A helical surface that mixes carboxylates and amides with nonpolar side chains poses an awkward problem: a binder has to cover the greasy parts without stripping the polar groups of water and leaving them unpaired. Here the surface belonged to a bacterial YCII-related domain-containing protein, and the binder was a 115-residue nanobody. Every structure and effect described came from computational prediction, and none was confirmed by experiment.

The target sequence was: MFIANLTYVKEISEVDRFINEHNAFLDRFYAADKFICSGRKVPRTGGIILINAKDRTELDEIIAQDPFFQNGVAKYEIIEFAPTKFAPEFWRLFGE

The starting nanobody was: QVQLQESGGGLVQAGGSLRLSCAASGSPLAKKPVTWYRQAPGKQREWVATMFSSGSIYYASSVEGRFTLSRDNAKNTVYLQMNSLKPEDTAVYYCNLFDGLRFYWGQGTQVTVSS

Residues are numbered sequentially along each chain, without an antibody numbering scheme. Each candidate was made from, and compared with, the best design up to that point, called the parent.

The first candidate combined Y58W in CDR2 with F103Y in CDR3. The binder's Tyr58 had rested on target Ala32, and its Phe103 on target Ala64, Phe69 and Gln70. Predicted engagement with the target faded sharply, and no reliable complex emerged. A bulkier indole or a hydroxyl near nonpolar surface could have been responsible, but the pair could not be separated.

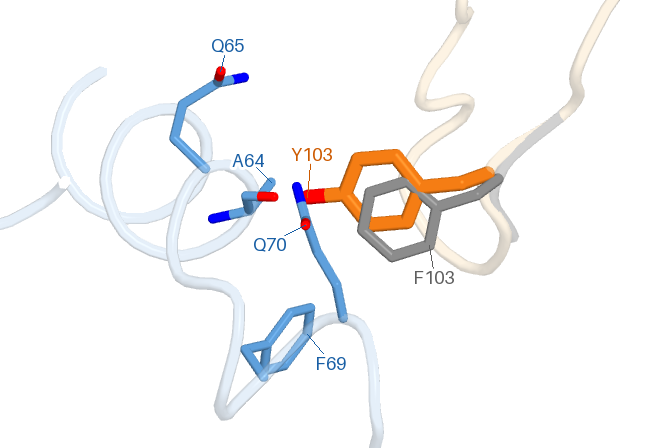
F103Y laid onto the parent's pose, with the old side chain in gray, the new one in orange, and target Ala64, Gln65, Phe69 and Gln70 in blue. These views use one predicted model apiece and draw its polar contacts as dashes; the text goes by what most predictions agree on, which may be fewer bonds.

Next came F52Y and S53T in CDR2. The binder's Phe52 had lain against target Phe29, Glu58, Glu61, Ile62 and Gln65, while Ser53 hydrogen-bonded to Glu61 through backbone and side chain. Swapped into the parent, the pair severely impaired predicted binding and left the pose uncertain. Each mutation added just one heavy atom, which suggested little spare room here.

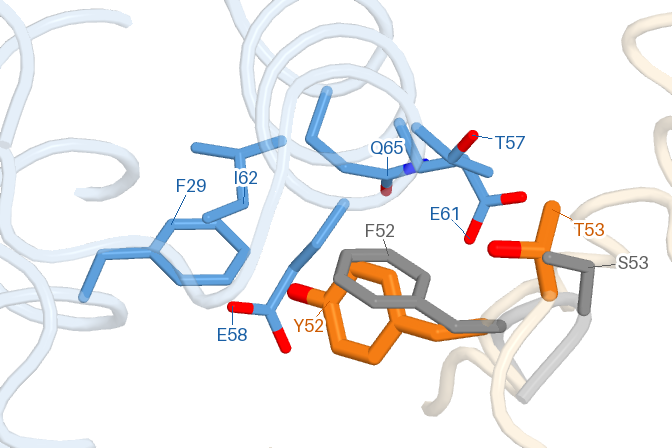
F52Y and S53T laid onto the parent's pose beside target Phe29, Thr57, Glu58, Glu61, Ile62 and Gln65.

F52R with Y58V replaced two binder rings, one seated around target Phe29 and Ile62 and the other on target Ala32. On this prediction, binding would be much weaker, and the nanobody had no dependable placement. Arginine might seem a match for the nearby glutamates, but any such attraction apparently failed to make up for the lost rings.

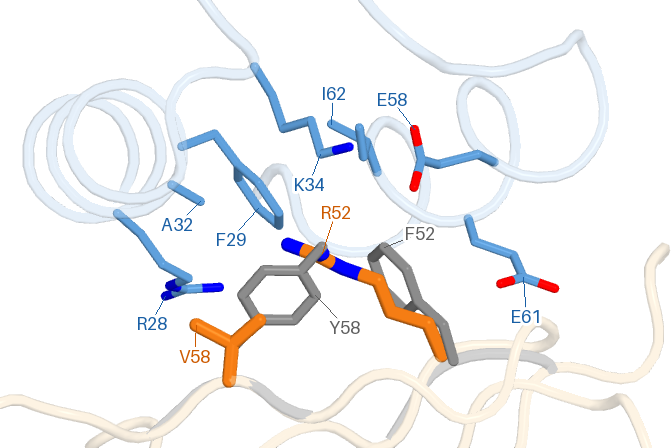
F52R and Y58V laid onto the parent's pose beside target Arg28, Phe29, Ala32, Lys34, Glu58, Glu61 and Ile62.

The following candidate carried P33A and F52L. The binder's Pro33, in CDR1, had packed on target Glu61, which Phe52 also touched. Versus the parent, it was predicted to bind worse, again without a trustworthy pose. Leucine keeps the hydrophobicity of phenylalanine but not its flat face, which may have mattered, although the proline had changed too.

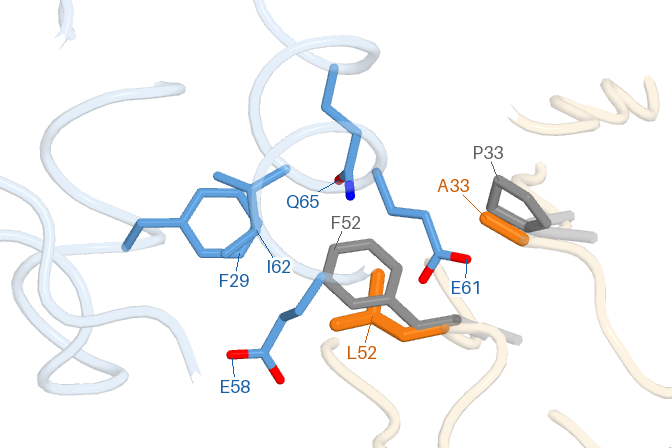
F52L and P33A with target Phe29, Glu58, Glu61, Ile62 and Gln65.

F52K was then tested alone, replacing the binder ring that lay against target Phe29, Ile62 and their polar neighbors. In its presence, modelled binding appeared greatly diminished, and no convincing complex formed. This loss belonged to position 52. A flexible, charged chain was probably a poor substitute for a ring covering nonpolar surface, even with glutamates close by.

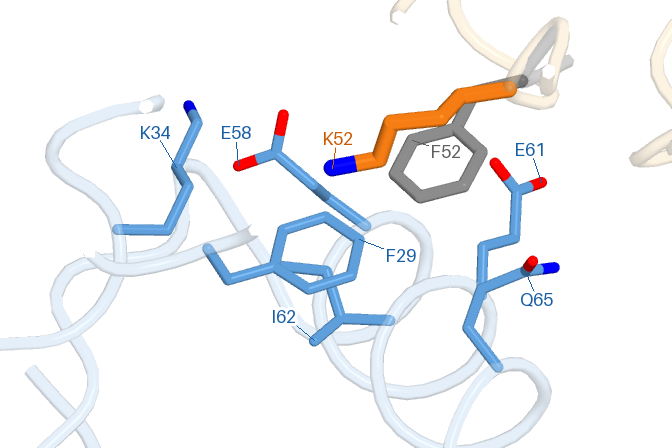
F52K laid onto the parent's pose beside target Phe29, Lys34, Glu58, Glu61, Ile62 and Gln65.

A30S and Y58L changed a CDR1 alanine with no lasting target contact and the tyrosine on target Ala32. Together they had an essentially neutral influence on predicted binding, and the parent was kept. The binder's Ser30 stayed clear of the target, its Leu58 packed on target Phe29 and Ala32, and its Arg45 gained a hydrogen bond to target Gln70. Position 58 seemed not to require a ring.

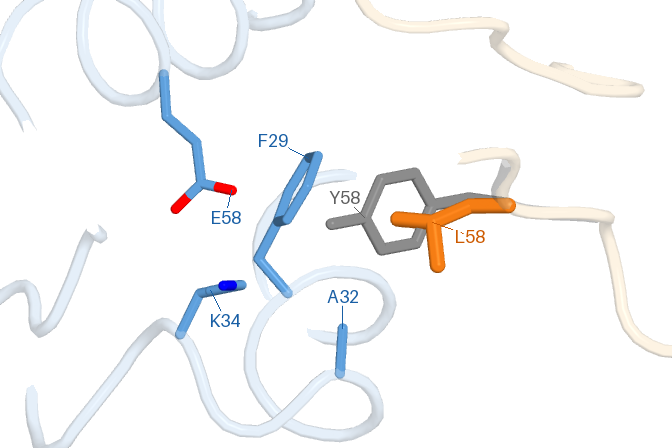
Y58L with target Phe29, Ala32, Lys34 and Glu58.

P33K put a lysine where the binder's proline had touched target Glu61. Engagement with the target was predicted to fall steeply, with no well-defined pose. Charge complementarity on paper was not enough. Perhaps the long side chain did not fit, or it disturbed the hydrogen bonds between that glutamate and the binder's Ser53.

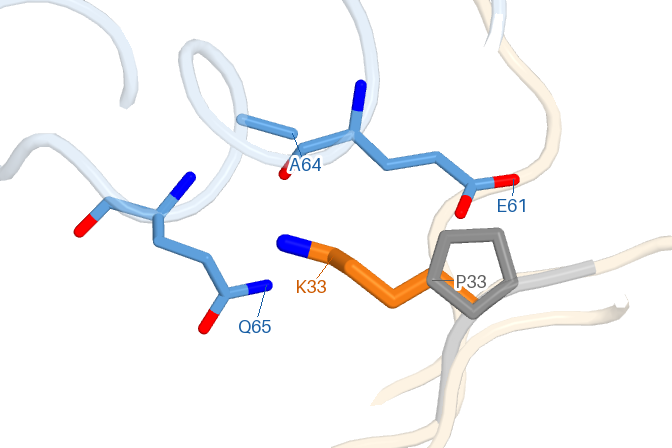
P33K laid onto the parent's pose beside target Glu61, Ala64 and Gln65.

P28V and L29V altered two CDR1 residues, neither in persistent contact with the target. Introduced into the parent, they boosted predicted binding, and this candidate became the new parent. Neither valine made a steady contact, so the interface did not explain the gain. An effect on the loop's conformation was possible.

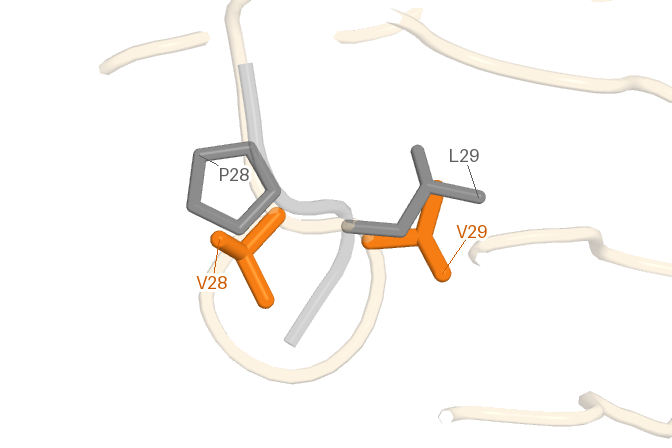
P28V and L29V, with no target residue close enough to be drawn.

On that background, P33Y and F52K replaced the binder's proline on target Glu61 and its phenylalanine on target Phe29, Glu61, Ile62 and Gln65. The prediction was for far weaker binding, and the complex could not be placed reliably. F52K had already been damaging alone, so this showed only that Tyr33 did not rescue it.

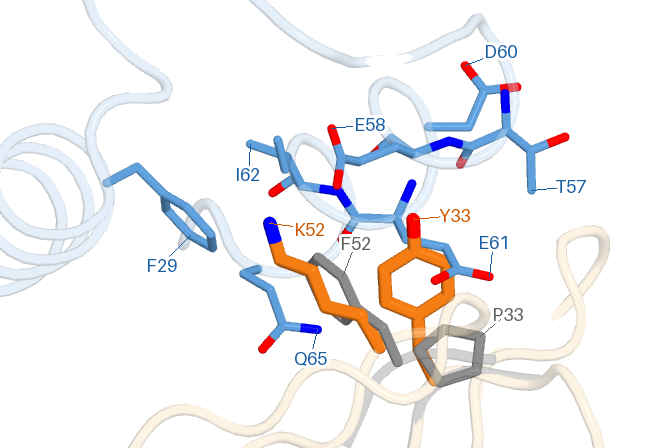
F52K and P33Y laid onto the parent's pose beside target Phe29, Thr57, Glu58, Asp60, Glu61, Ile62 and Gln65.

P33I was paired with F98M. The binder's Pro33 had touched target Glu61, and its Phe98, in CDR3, had covered target Ala64 and Phe69. Against the parent, the candidate was computed to bind much worse and had no settled pose. Both replacements were hydrophobic, so shape was the likelier problem, whether from a branched residue at 33 or a flexible thioether at 98.

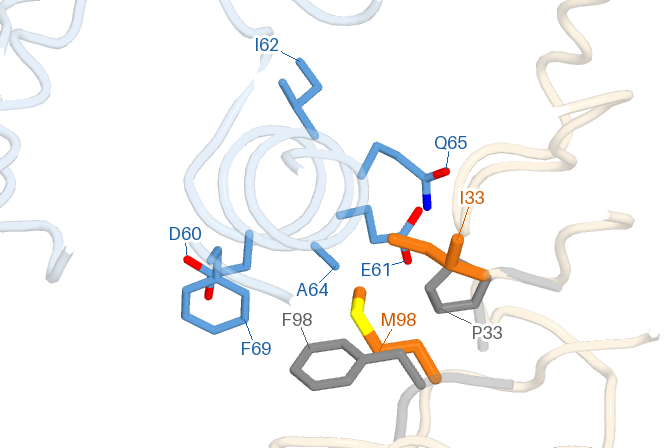
F98M and P33I laid onto the parent's pose beside target Asp60, Glu61, Ile62, Ala64, Gln65 and Phe69.

K32A and F103L changed a CDR1 lysine with no stable contact and the CDR3 ring on target Ala64, Phe69 and Gln70. With both present, predicted binding appeared enhanced, and they were carried forward. The binder's Leu103 still packed on target Phe69 and Gln70, while its Ala32 made no steady contact. Elsewhere, binder Phe98 gained packing on target Asp60 and Glu61, and binder Tyr58 lost a contact with target Phe29. The smaller leucine may have let CDR3 settle differently, but neither mutation could be credited alone.

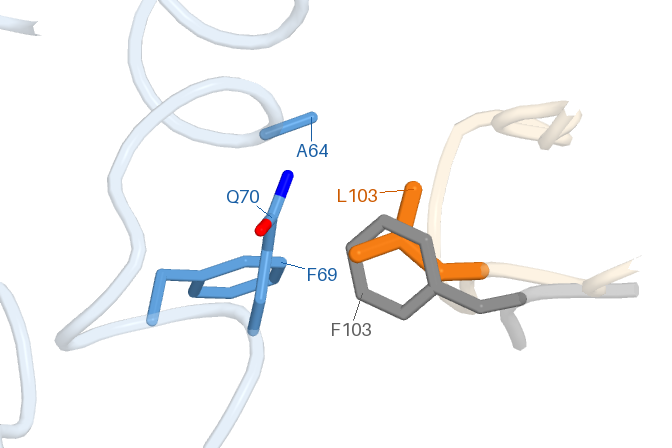
F103L with target Ala64, Phe69 and Gln70.

L101G removed a CDR3 side chain that only grazed target Phe69. Its influence on computed binding was about neutral, and it was not adopted. The glycine remained in marginal contact with the same residue, so the leucine had probably contributed little.

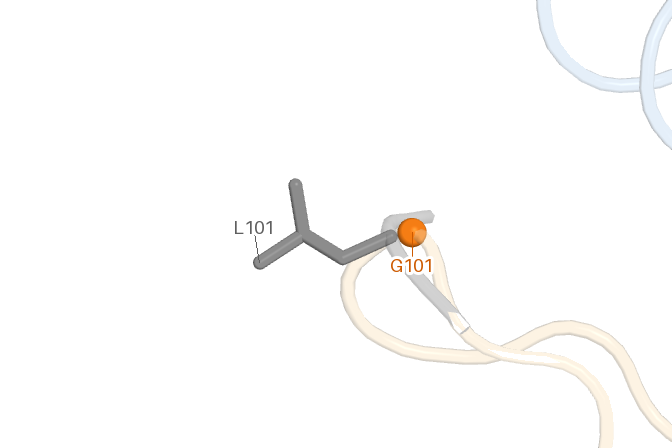
L101G, with no target residue near enough to be shown.

S54D and N96R introduced opposite charges into CDR2 and CDR3. The binder's Ser54 had no regular partner, and its Asn96 just brushed target Gln70. Modelled engagement dropped drastically, leaving no credible pose. The arginine may have been too large for its place, or the aspartate unwelcome near an acidic helix; the result did not distinguish them.

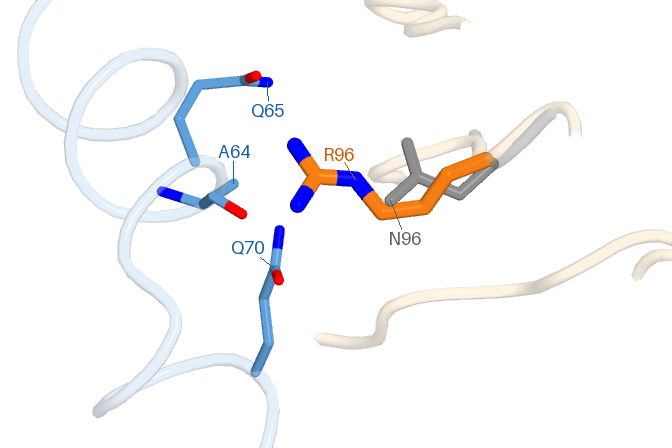
N96R laid onto the parent's pose beside target Ala64, Gln65 and Gln70.

P33A then appeared on its own, trimming the binder's proline on target Glu61. Placed in the parent, it boosted predicted binding by a large margin and was carried forward. Ala33 still packed on Glu61, but contacts shifted elsewhere. In the framework, binder Gln44 packed on target Asn20, and binder Arg45 packed against target Glu21 and formed a salt bridge with it. Target Gln65 lost its hydrogen bond from binder Thr35 and its packing with Phe52.

A small side chain with a less constrained backbone may have let the nanobody reseat, which would fit the poor showing of the larger residues tried there. The result also pointed to F52L as the liability in the earlier pairing, although the parent had since changed.

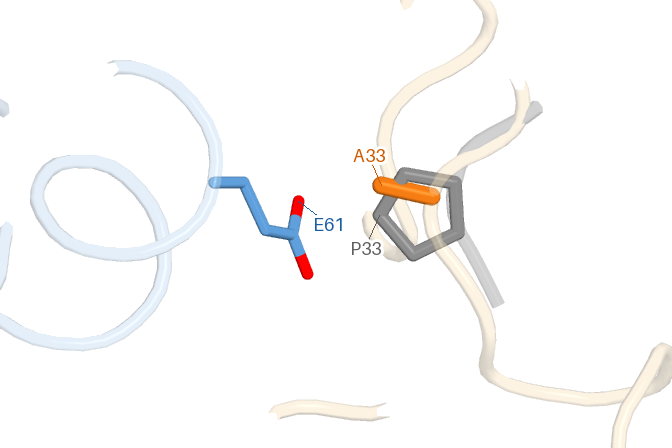
P33A with target Glu61.

S56D added a carboxylate at a CDR2 position that had no consistent target contact. On this prediction, binding would be about the same, and the parent stood. The binder's Asp56 formed a salt bridge with target Lys54 but also came close to target Glu58. Attraction and repulsion may have cancelled, and exposed salt bridges are often worth little anyway.

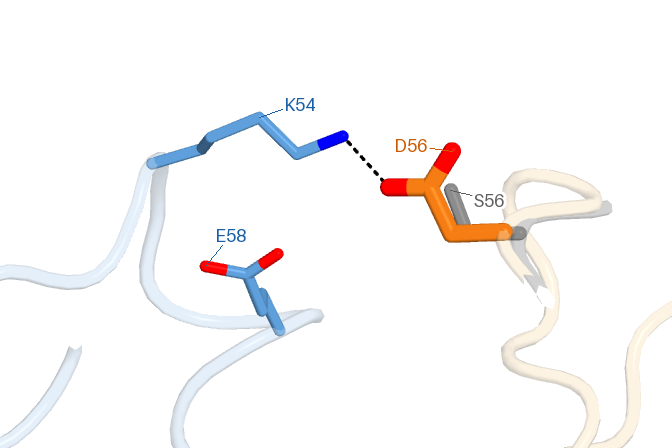
S56D with target Lys54 and Glu58.

L101G was tried again in this parent, where the binder's leucine no longer held any steady contact. The candidate was predicted to bind about equally well and was not kept. The glycine made no steady contact either, consistent with a side chain that mattered little to the interface.

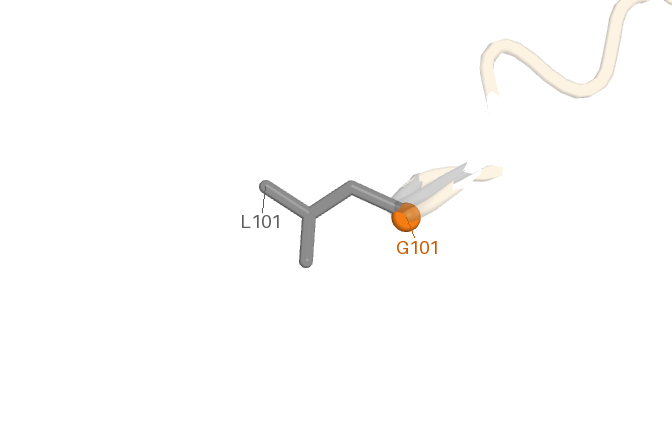
L101G in the newer parent, with no target residue close enough to be drawn.

Y58L was then combined with L101G. By now the binder's Tyr58 only skimmed target Lys34, and Leu101 stood clear. Computed binding appeared essentially unaffected, so the parent remained. Gly101 stayed off the target, while Leu58 packed on target Phe29 and Ala32. However, binder Gln44 lost its packing on target Asn20 and Glu21, and binder Phe52 lost target Glu58. Contacts seemed to have been traded without net benefit.

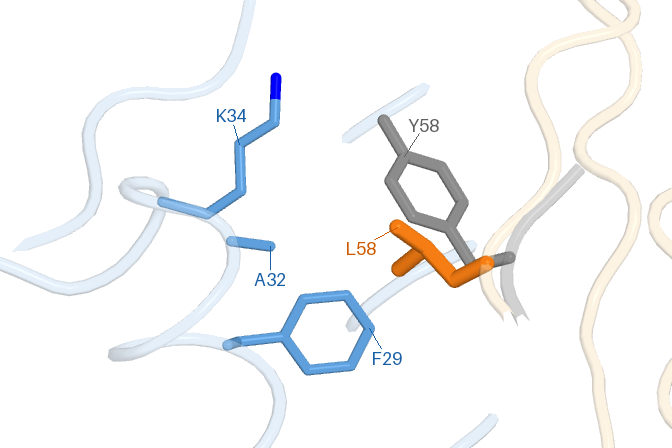
Y58L with target Phe29, Ala32 and Lys34.

F52Y and L103R made two hydrophobic binder positions more polar. Phe52 had packed on target Phe29, Glu58, Glu61 and Ile62, and Leu103 on target Ala64, Phe69 and Gln70. The pair strongly disfavored predicted binding, and no reliable pose survived. Burying either a hydroxyl or a guanidinium could have been costly. Tyr52 had now appeared in two poor candidates, though never alone.

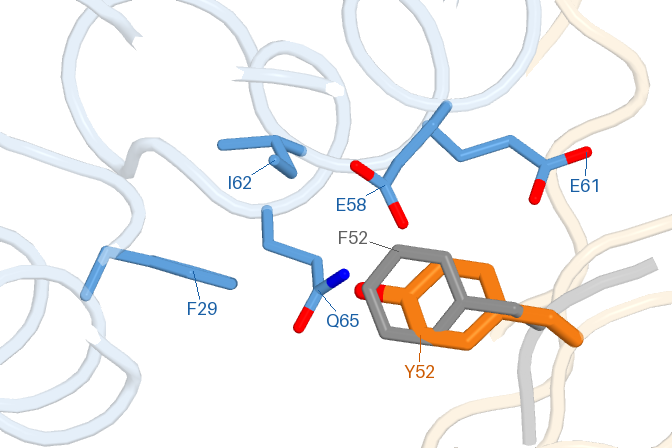
F52Y laid onto the parent's pose beside target Phe29, Glu58, Glu61, Ile62 and Gln65.

T50L and Y58F each removed a hydroxyl from CDR2. The binder's Thr50 had both packed on and hydrogen-bonded to target Gln65, whereas Tyr58 lightly touched target Lys34. Predicted engagement faded badly, and the parent was retained. Leu50 still packed on Gln65 but could not supply the hydrogen bond, and Phe58 lay on target Ala32. Binder Gln44 lost its packing on target Asn20 and Glu21, as did Arg45 on Glu21. Since position 58 had tolerated leucine, T50L was the likelier cause, perhaps because it left the glutamine's amide unpaired.

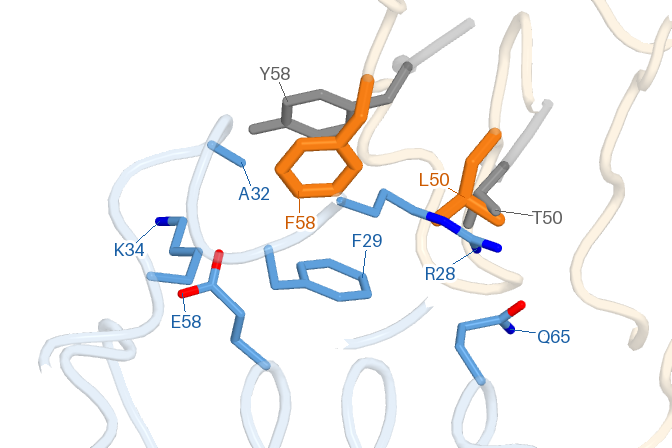
T50L and Y58F with target Arg28, Phe29, Ala32, Lys34, Glu58 and Gln65.

The best design overall carried P28V, L29V, K32A, P33A and F103L. It had a confidently modelled interface and was predicted to bind far better than the starting nanobody.

Its sequence was: QVQLQESGGGLVQAGGSLRLSCAASGSVVAKAAVTWYRQAPGKQREWVATMFSSGSIYYASSVEGRFTLSRDNAKNTVYLQMNSLKPEDTAVYYCNLFDGLRLYWGQGTQVTVSS

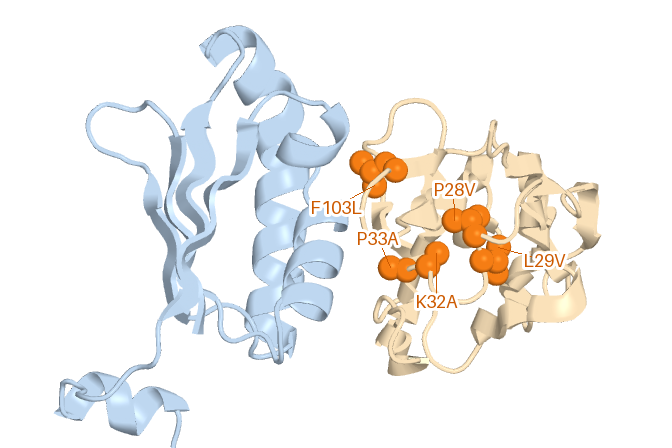
The whole final complex, with the target in pale blue, the binder in pale orange, and side chains that differ from the start as orange spheres.

For this target, the predictions favored two hydrophobic anchors. One was binder Phe52, against target Phe29 and Ile62 and the flanking Glu58 and Glu61; every candidate that replaced it fared worse. The other was in CDR3, with Phe98 over target Asp60, Glu61 and Ala64, and a nonpolar residue such as leucine at 103 over target Ala64, Phe69 and Gln70. Position 33, beside target Glu61, did best with a small alanine.

Around these, the favored design paired the target's polar groups: binder Ser53 with Glu61, Thr50 with Gln65, and Tyr37 and Arg45 with Gln70. The framework also supplied the salt bridge from Arg45 to target Glu21, and packing from Gln44 on target Asn20 and Glu21, Trp47 on target Arg28, and Trp105 on target Gln70. Binder positions 56 and 101 tolerated the changes tried, as did 58 with leucine, but offered no gain.

The predictions argued most clearly against lysine at binder positions 33 or 52, however inviting the target's glutamates looked. On the weaker evidence of paired mutations, they also discouraged bulk at 33, polar groups at 52 or 103, and giving up the hydroxyl of Thr50.